The target is molybdopterin-guanine dinucleotide biosynthesis protein B from Bacillales.

Target sequence: MAMGKHCPVLQIVGYKGSGKTTLMEKLIHTASQKGLRVASIKHHGHGGPPEPFHTDSDRHAHAGSVIAAVEGNGVLQLQAKQTENWNLVDLIDFYQFFQPDIIFVEGYKHTNYPKVVLLRTEEDKTLFQICETIICSISENNAEAAAQNVPHFSKAQEPEYLAYLLKKVGEYYELF

Starting minibinder sequence: RKSVRELMEKMYASPEFREIVRKMQERFPDIPEDVIGAIYFLFMLDAQNRGLDLDKVDYEKLLTEVLEEMQQ

Structure prediction before any mutation:
């Protein structure tokens, strides 16, 4: 079952406008094409709860339901409130109910899962002081080495870094 | 207070959980077991966060309410 371990996790971190969502979408697509059961998590970093779904479950949640759900054609929209914030460790453990083969996480730069760092400009290199377990970095231009001991890719090298990321995260967890 | 992992282990070890999931699958055959289990767990987590006795929560009632709303 989901006891004792979690599936591989890869974080995608970067400041606003660095291309996190685009890379998330590409990784999800690539992993799904390989037959993996893919899950994703995003940190909502702009205060307050996430954007509503504009569904009946949203109206129930706004009215005060602790758990509100709506399902249609195999798609479940679920909202669950708790009195304390969800942390990433707990979200990953909860996600195991659905038995994913891999979880891609957008954000949570202060947690310690394997991660790719997206750089917009030279100033974004401060992320190397904040983040741990960096497996590579990606930038718009072929910027100078962003950190010792990890590969750096330009955004023009998409097939290369997508393959690299999936390979390295599988190696980190001693799986695929 | 139990971690999410510890609560999940407690839930899966519970005969009550297995019986309620079976009843919910019979009443709501289109809802997958893993979804029922996830919602059950979320009620356990909420109860723990409120300081309630996890063994006195009426999970069957709470699950029924959510699952009925899902199918409207």
């Amino acid at each position: 079952m989901a006891m004792g371990k979690h599936c591989p996790v890869l974080q995608i971190v970067g400041y606003k406008g660095s291309g996190k969502t685009t890379l998330m979408e590409k990784l999800i697509h690539t992993a799904s094409q390989k037959g993996l059961r893919v899950a994703s998590i995003k940190h909502h970093g702009h205060g307050g709860p996430p954007e509503p779904f504009h569904t009946d479950s949203d109206r129930h949640a706004h009215a005060g339901s602790v758990i509100a759900a709506v399902e249609g054609n195999g798609v479940l929209q679920l909202q669950a409130k708790q009195t304390e914030n969800w942390n990433l460790v707990d979200l990953i453990d909860f996600y195991q109910f659905f038995q994913p083969d891999i979880i891609f996480v957008e954000g949570y730069k202060h947690t310690n899962y394997p991660k790719v760092v997206l750089l917009r400009t030279e100033e974004d290199k401060t992320l190397f002081q904040i983040c741990e377990t960096i497996i590579c970095s990606i930038s718009e231009n072929n910027a100078e080495a962003a950190a010792q001991n990890v590969p750096h890719f330009s955004k023009a090298q998409e097939p290369e870094y997508l393959a690299y990321l999936l390979k390295k995260v599988g190696e980190y967890y001693e799986l695929f | 207070r139990k971690s999410v992992r510890e609560l999940m282990e407690k839930m899966y070890a519970s005969p009550e959980f297995r019986e309620i999931v079976r009843k919910m699958q019979e009443r709501f055959p289109d809802i997958p077991e893993d979804v029922i289990g996830a919602i059950y767990f979320l009620f356990m987590l909420d109860a723990q966060n409120r300081g309630l006795d996890l063994d006195k929560v009426d999970y069957e009632k709470l699950l029924t309410e959510v699952l009925e709303e899902m199918q409207q």

All structures and binding changes described here are computational predictions, not laboratory measurements.

## Variant 1: V4M and V35L

Together, V4M in the binder's helix 1 and V35L in helix 3 are predicted to be harmful. Both longer side chains keep their target partners, D90 and D93 for position 4 and L76 for position 35, and binder M8 gains contact with target D93. These contacts do not explain the loss. The starting sequence remains the working design.

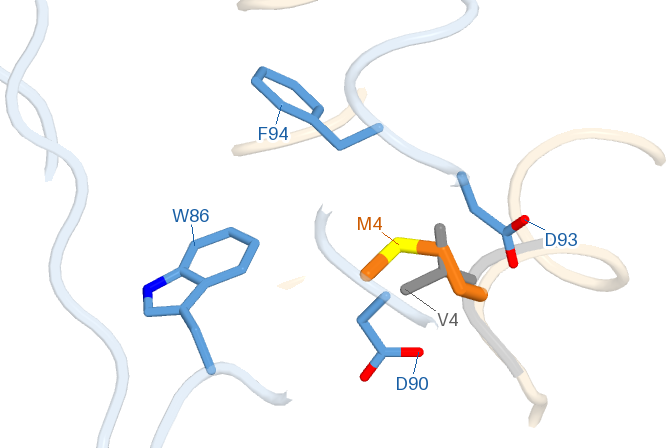
V4M beside target W86, D90, D93 and F94, with the old side chain in gray, the new one in orange and target residues in blue. In every panel, a dashed line is a polar contact in that particular model; only those that persist from model to model count as bonds in the text.

## Variant 2: N49D

The helix 3 edit N49D is predicted to be harmless, though it brings no gain. The asparagine hydrogen-bonds to target Q82, whereas the aspartate only grazes Q82 and T83. That hydrogen bond therefore seems to contribute little, and the working design is unchanged.

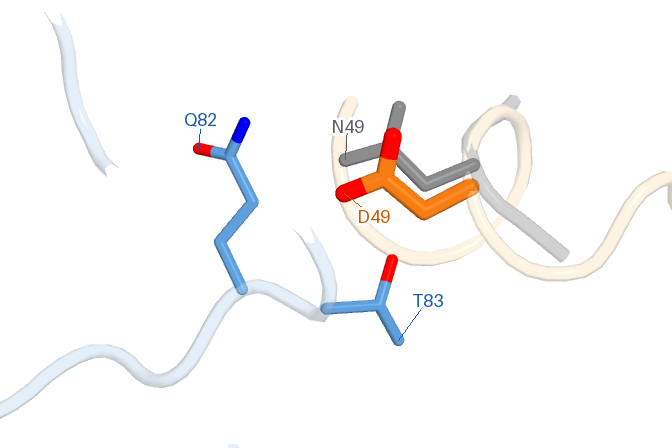
N49D next to target Q82 and T83.

## Variant 3: A38Y and N49S

Combining A38Y and N49S in helix 3 is expected to hurt severely. Binder A38 normally nestles against target F94, F97 and F98, and N49 bonds to target Q82, but this variant has no reliable bound arrangement. A tyrosine may be too large for the space among the aromatic rings, although its effect cannot be separated from that of the serine.

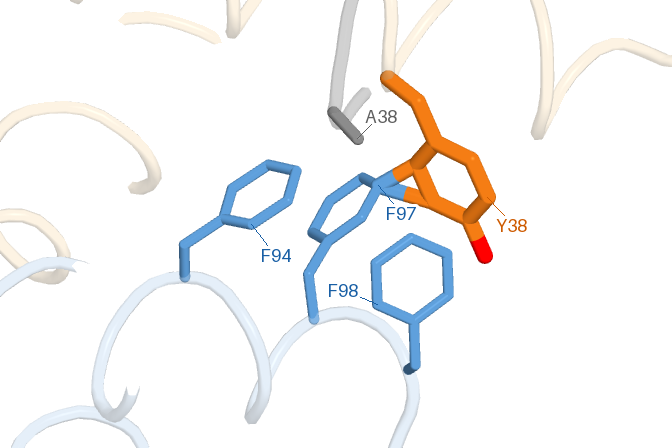
A38Y among target F94, F97 and F98.

## Variant 4: L42Q

On its own, L42Q in helix 3 is predicted to be very harmful. The leucine occupies a hydrophobic patch formed by target I67, A80, W86 and F94, and with glutamine there the binder cannot be placed with confidence. A likely reason is the cost of burying a polar amide among side chains that offer little to replace its hydrogen bonds with water.

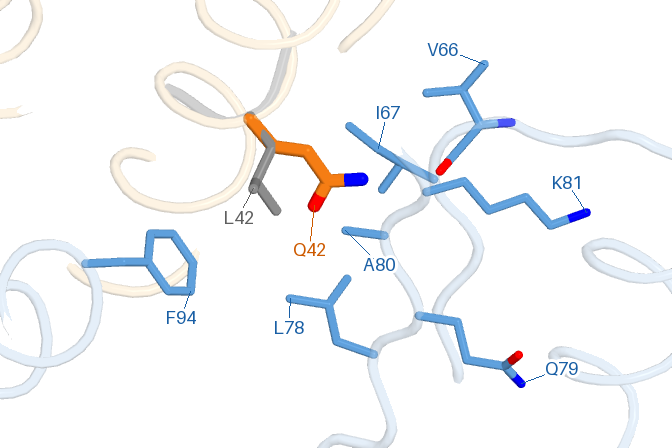
L42Q laid onto the working design's pose, near target I67, L78, A80 and F94.

## Variant 5: V4Y and L42I

Pairing V4Y with L42I is expected to hurt greatly. No dependable complex emerges, so the new contacts are unknown. Tyrosine adds considerable bulk where binder V4 meets target D90 and D93. Isoleucine keeps position 42 hydrophobic but branches closer to the backbone, which may fit poorly between target I67 and F94. Either edit could be responsible.

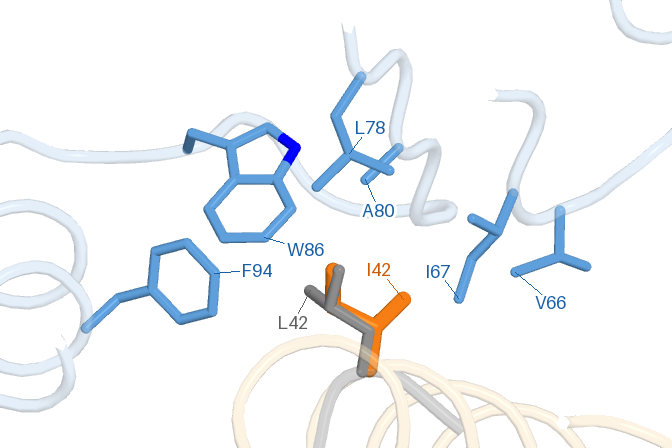
L42I with target I67, L78, A80, W86 and F94.

## Variant 6: L42N and E69Y

The variant carrying L42N and, in helix 4, E69Y is predicted to be strongly harmful to binding, and its position on the target is uncertain. In the working design, E69 only brushes target H60 and A69, while L42 is surrounded by hydrophobic partners. By analogy with glutamine, the polar asparagine is the likelier cause, though the tyrosine may contribute.

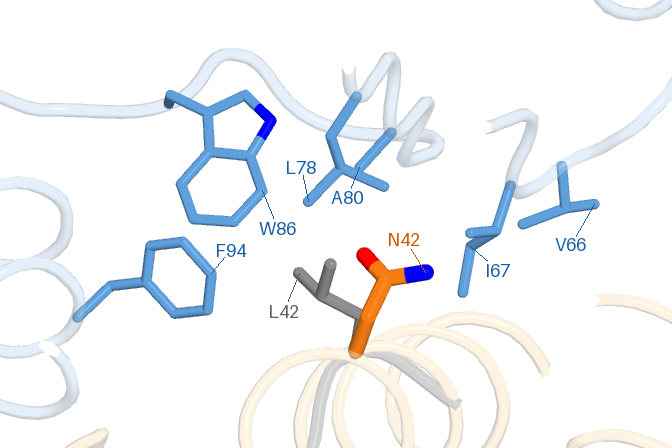
L42N superimposed on the working design's pose, with target I67, A80, W86 and F94.

## Variant 7: L42P and E69P

Introducing prolines through L42P and E69P is expected to hurt badly, and no trustworthy binding geometry remains. Proline lacks the backbone amide hydrogen that sustains a helix, so these edits may distort binder helices 3 and 4 as well as remove the leucine from the target's hydrophobic patch. The working design is still the starting sequence.

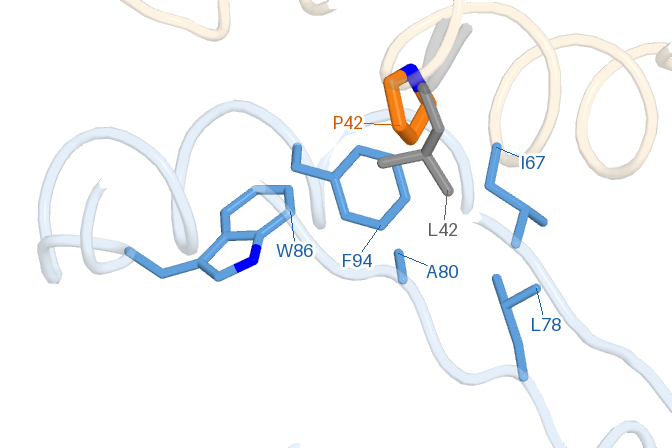
L42P overlaid on the working design's pose, facing target I67, L78, A80, W86 and F94.

## Variant 8: G37Q and F41V

G37Q and F41V, a turn apart on helix 3, are jointly predicted to be helpful. Glutamine rests against target F97, which the glycine scarcely reached, while the smaller valine keeps F97 and gives up target F94. Nearby, binder V4 gains contact with F94 and a backbone hydrogen bond to target D90, and binder Y12 loses F97. Removing the bulky ring may let helix 1 settle differently, but neither edit is tested alone. Both enter the working design.

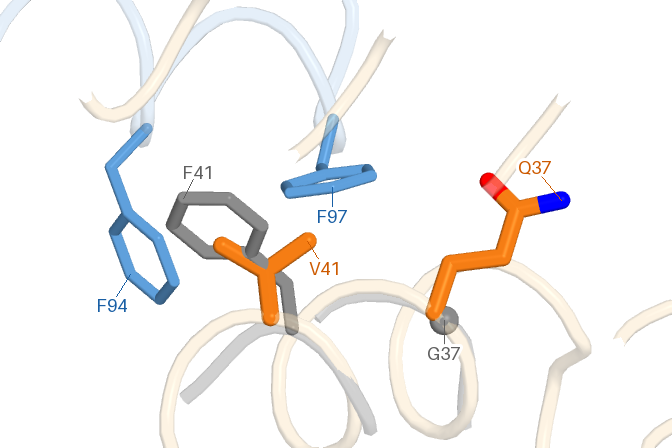
F41V and G37Q against target F94 and F97.

## Variant 9: R5A

Shortening a helix 1 side chain with R5A is expected to hurt. The arginine lies against target D93 and forms a salt bridge with it, whereas alanine is uncharged and hardly reaches that residue. Losing this pairing plausibly explains the cost in the present working design, which keeps R5.

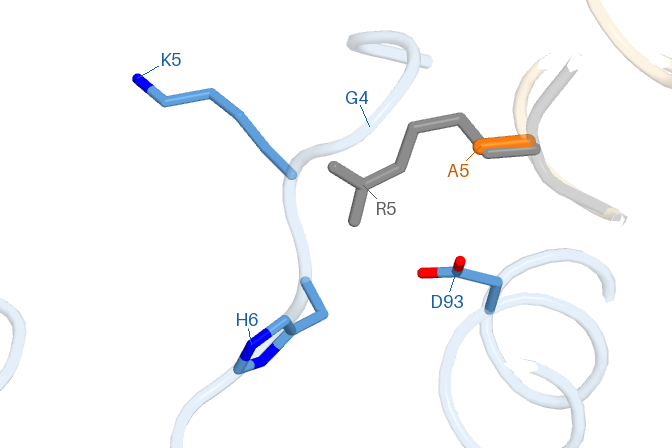
R5A near target G4, K5, H6 and D93.

## Variant 10: F43H

F43H, in helix 3, is predicted to be helpful. Histidine leans on target I67 just as phenylalanine does, and elsewhere binder R5 gains a hydrogen bond to the backbone of target G4. A smaller, more polar ring may suit a position with so little hydrophobic surface to cover, although the local contacts do not establish why. H43 is carried forward.

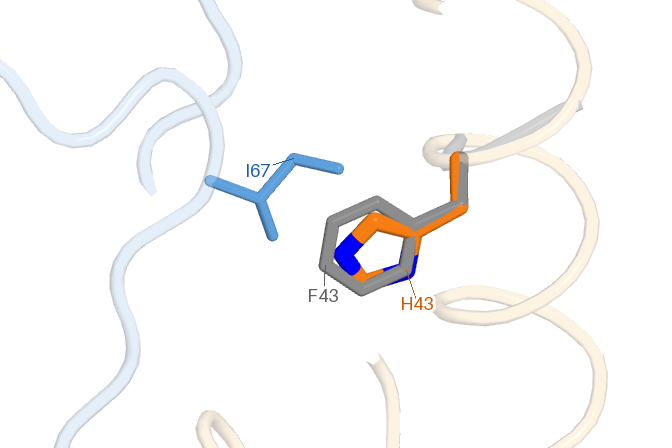
F43H alongside target I67.

## Variant 11: R5M and E69P

The combination of R5M and E69P is predicted to be harmful. Methionine still touches target D93 but loses the arginine's salt bridge and its hydrogen bond to target G4. Proline retains the contact that binder E69 now makes with target H60, and binder V66 gains one with target I67. The lost polar interactions, strain near the end of helix 4, or both may account for the result, and neither edit is kept.

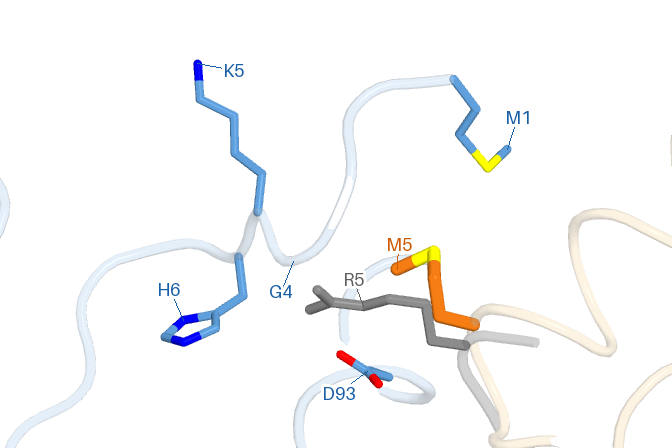
R5M with target M1, G4, K5, H6 and D93.

## Variant 12: M8K and V41F

M8K in helix 1, together with the reversion V41F, is expected to hurt substantially. Lysine keeps the methionine's contact with target F97, loses target M1 and hydrogen-bonds to the backbone of target D93. The restored phenylalanine regains target F94, but binder V4 loses both F94 and its bond to target D90, and binder R5 loses its bond to target G4. This partly reverses variant 8, suggesting that a large ring at 41 hinders the seating of helix 1. A charge beside F97 may add to the penalty.

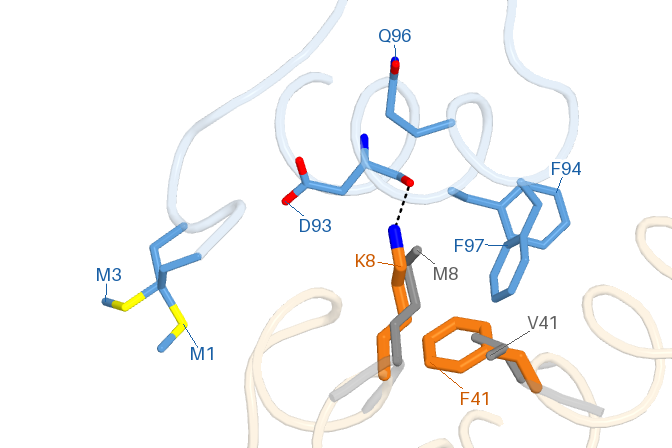
M8K and V41F around target M1, D93, F94 and F97.

## Variant 13: H43K

The single edit H43K is predicted to be very harmful. Lysine contacts target I67 as histidine does, so the contacts leave the large loss unexplained. Since both phenylalanine and histidine fare better, the site may prefer a ring or disfavor a flexible, positively charged chain. The working design retains H43.

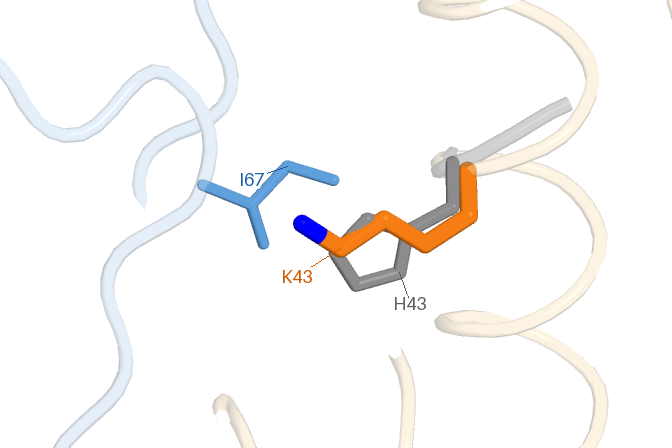
H43K next to target I67.

## Variant 14: V35M and A38M

Enlarging helix 3 residues with V35M and A38M is expected to hurt considerably. Position 35 still meets target L76, and position 38 still meets target F94, F97 and F98. Binder V66 gains target I67, but binder M11 loses F97. As with tyrosine, methionine at 38 may crowd the aromatic cluster, though both observations come from paired edits. The variant is set aside.

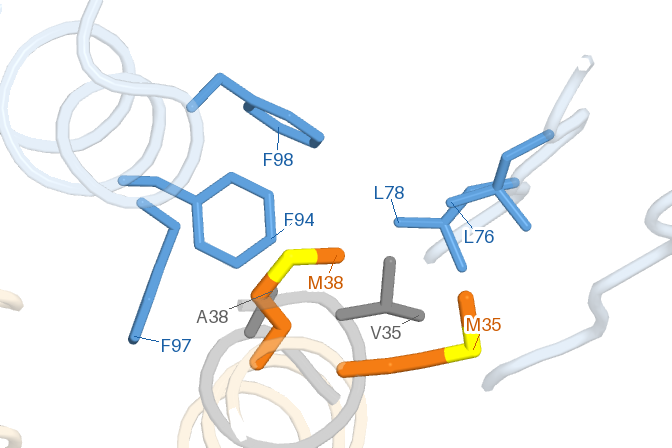
A38M and V35M with target L76, L78, F94, F97 and F98.

## Variant 15: L42F and L45T

L42F and L45T, both in helix 3, are predicted to be severely harmful as a pair. In the working design, L42 fits among target I67, L78, A80, W86 and F94, and L45 lies against target Q82 and W86. The variant cannot be positioned reliably. Phenylalanine may overfill the pocket, while threonine offers less hydrophobic surface and is less suited to a helix. Both leucines stay.

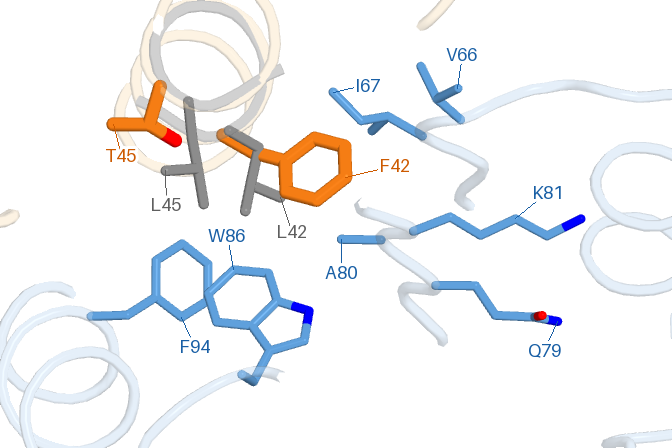
L42F and L45T mapped onto the working design's pose, near target I67, A80, W86 and F94.

## Variant 16: V4M and D34N

Combining V4M with the helix 3 edit D34N is expected to help. Methionine preserves the valine's contacts with target D90, D93 and F94, including the backbone hydrogen bond to D90. Where the aspartate simply touches target F97, asparagine hydrogen-bonds to its backbone, and binder V41 gains target F94. The amide's ability to donate a hydrogen bond is a plausible source of the benefit. V4M also appears in the unfavorable variant 1, but with a different partner and background, so its own effect is unresolved. Both edits join the working design.

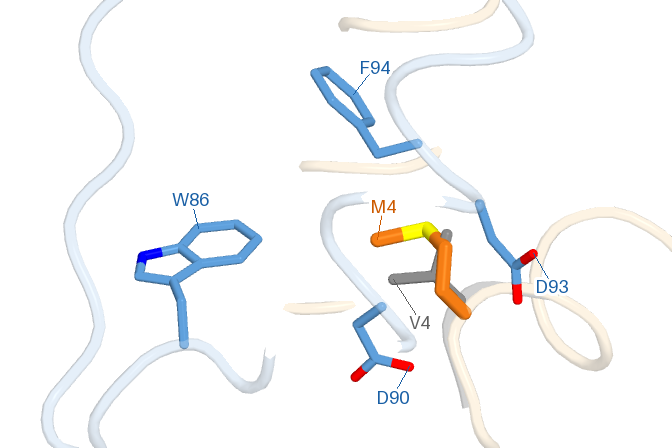
V4M close to target W86, D90, D93 and F94.

## Variant 17: R5A

Applied to the updated working design, R5A is predicted to be harmless, with no appreciable change. Alanine forfeits the salt bridge to target D93 and the hydrogen bond to target G4, leaving only a glancing contact with D93. The same edit is costly in variant 9, so the edits adopted since may have made the interface less dependent on the arginine. With nothing gained, R5 stays.

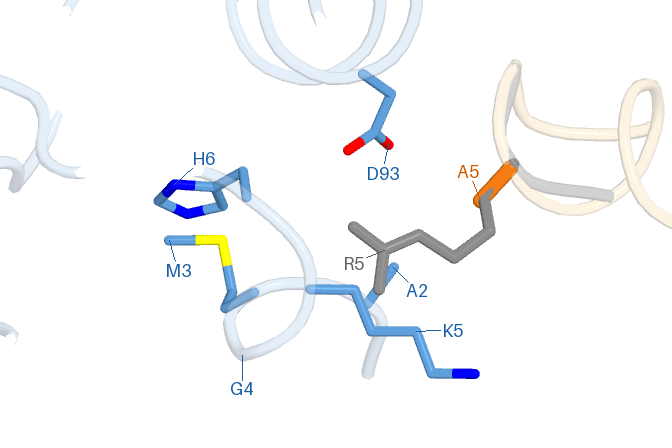
R5A beside target M3, G4, K5 and D93.

## Variant 18: M11L

M11L in helix 1 is expected neither to help nor to hurt. Leucine takes over the methionine's contact with target F97, and binder Y12 also comes to touch that residue. Either hydrophobic side chain appears adequate here, and the working design keeps M11.

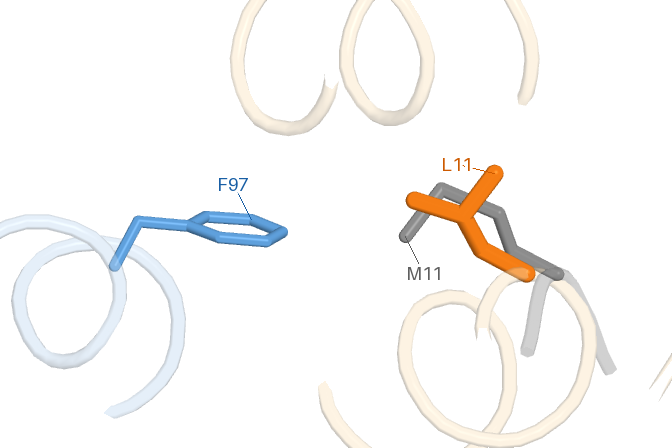
M11L against target F97.

## The final design and what the target favors

The best design is variant 16, which carries V4M, D34N, G37Q, F41V and F43H. It is predicted to bind far better than the starting design, and its interface is modelled with confidence.

Final sequence: RKSMRELMEKMYASPEFREIVRKMQERFPDIPENVIQAIYVLHMLDAQNRGLDLDKVDYEKLLTEVLEEMQQ

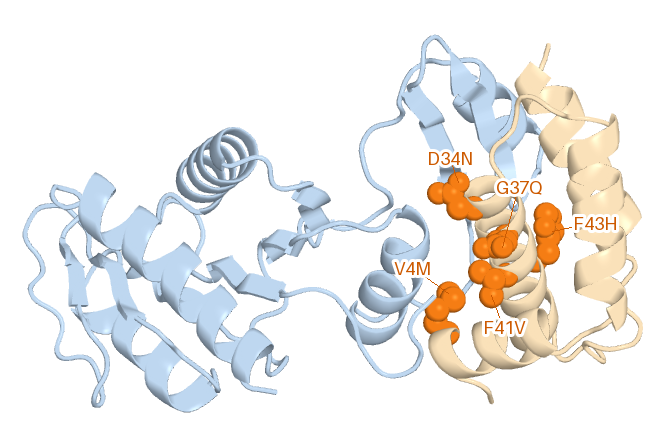
The final complex, with the target in pale blue, the binder in pale orange and side chains that differ from the start as orange spheres.

The predictions favor a closely fitted hydrophobic face on binder helix 3. At its center, leucine at 42 fills the pocket of target I67, L78, A80, W86 and F94. Every variant replacing it fares much worse, although only glutamine is tested alone. Around target F94, F97 and F98, the favored combination is small residues at binder positions 38 and 41, alanine and valine, with neutral amides at 34 and 37. Histidine is the preferred residue of those tried at binder position 43, beside target I67, while binder V35 and L45 cover target L76 and W86, respectively.

Helix 1 supports this face with hydrophobic side chains at 4, 8 and 11, near target F94 and F97, and position 11 accepts methionine or leucine. The salt bridge from binder R5 to target D93 appears useful in one background and dispensable in the final one, and the hydrogen bond from binder N49 seems to matter little. The predictions argue most directly against a polar residue at binder position 42 and lysine at 43. Less certainly, because the evidence comes from paired edits, they also disfavor added bulk at 38, 41 or 42, a charge at 8, and proline within the binder's helices.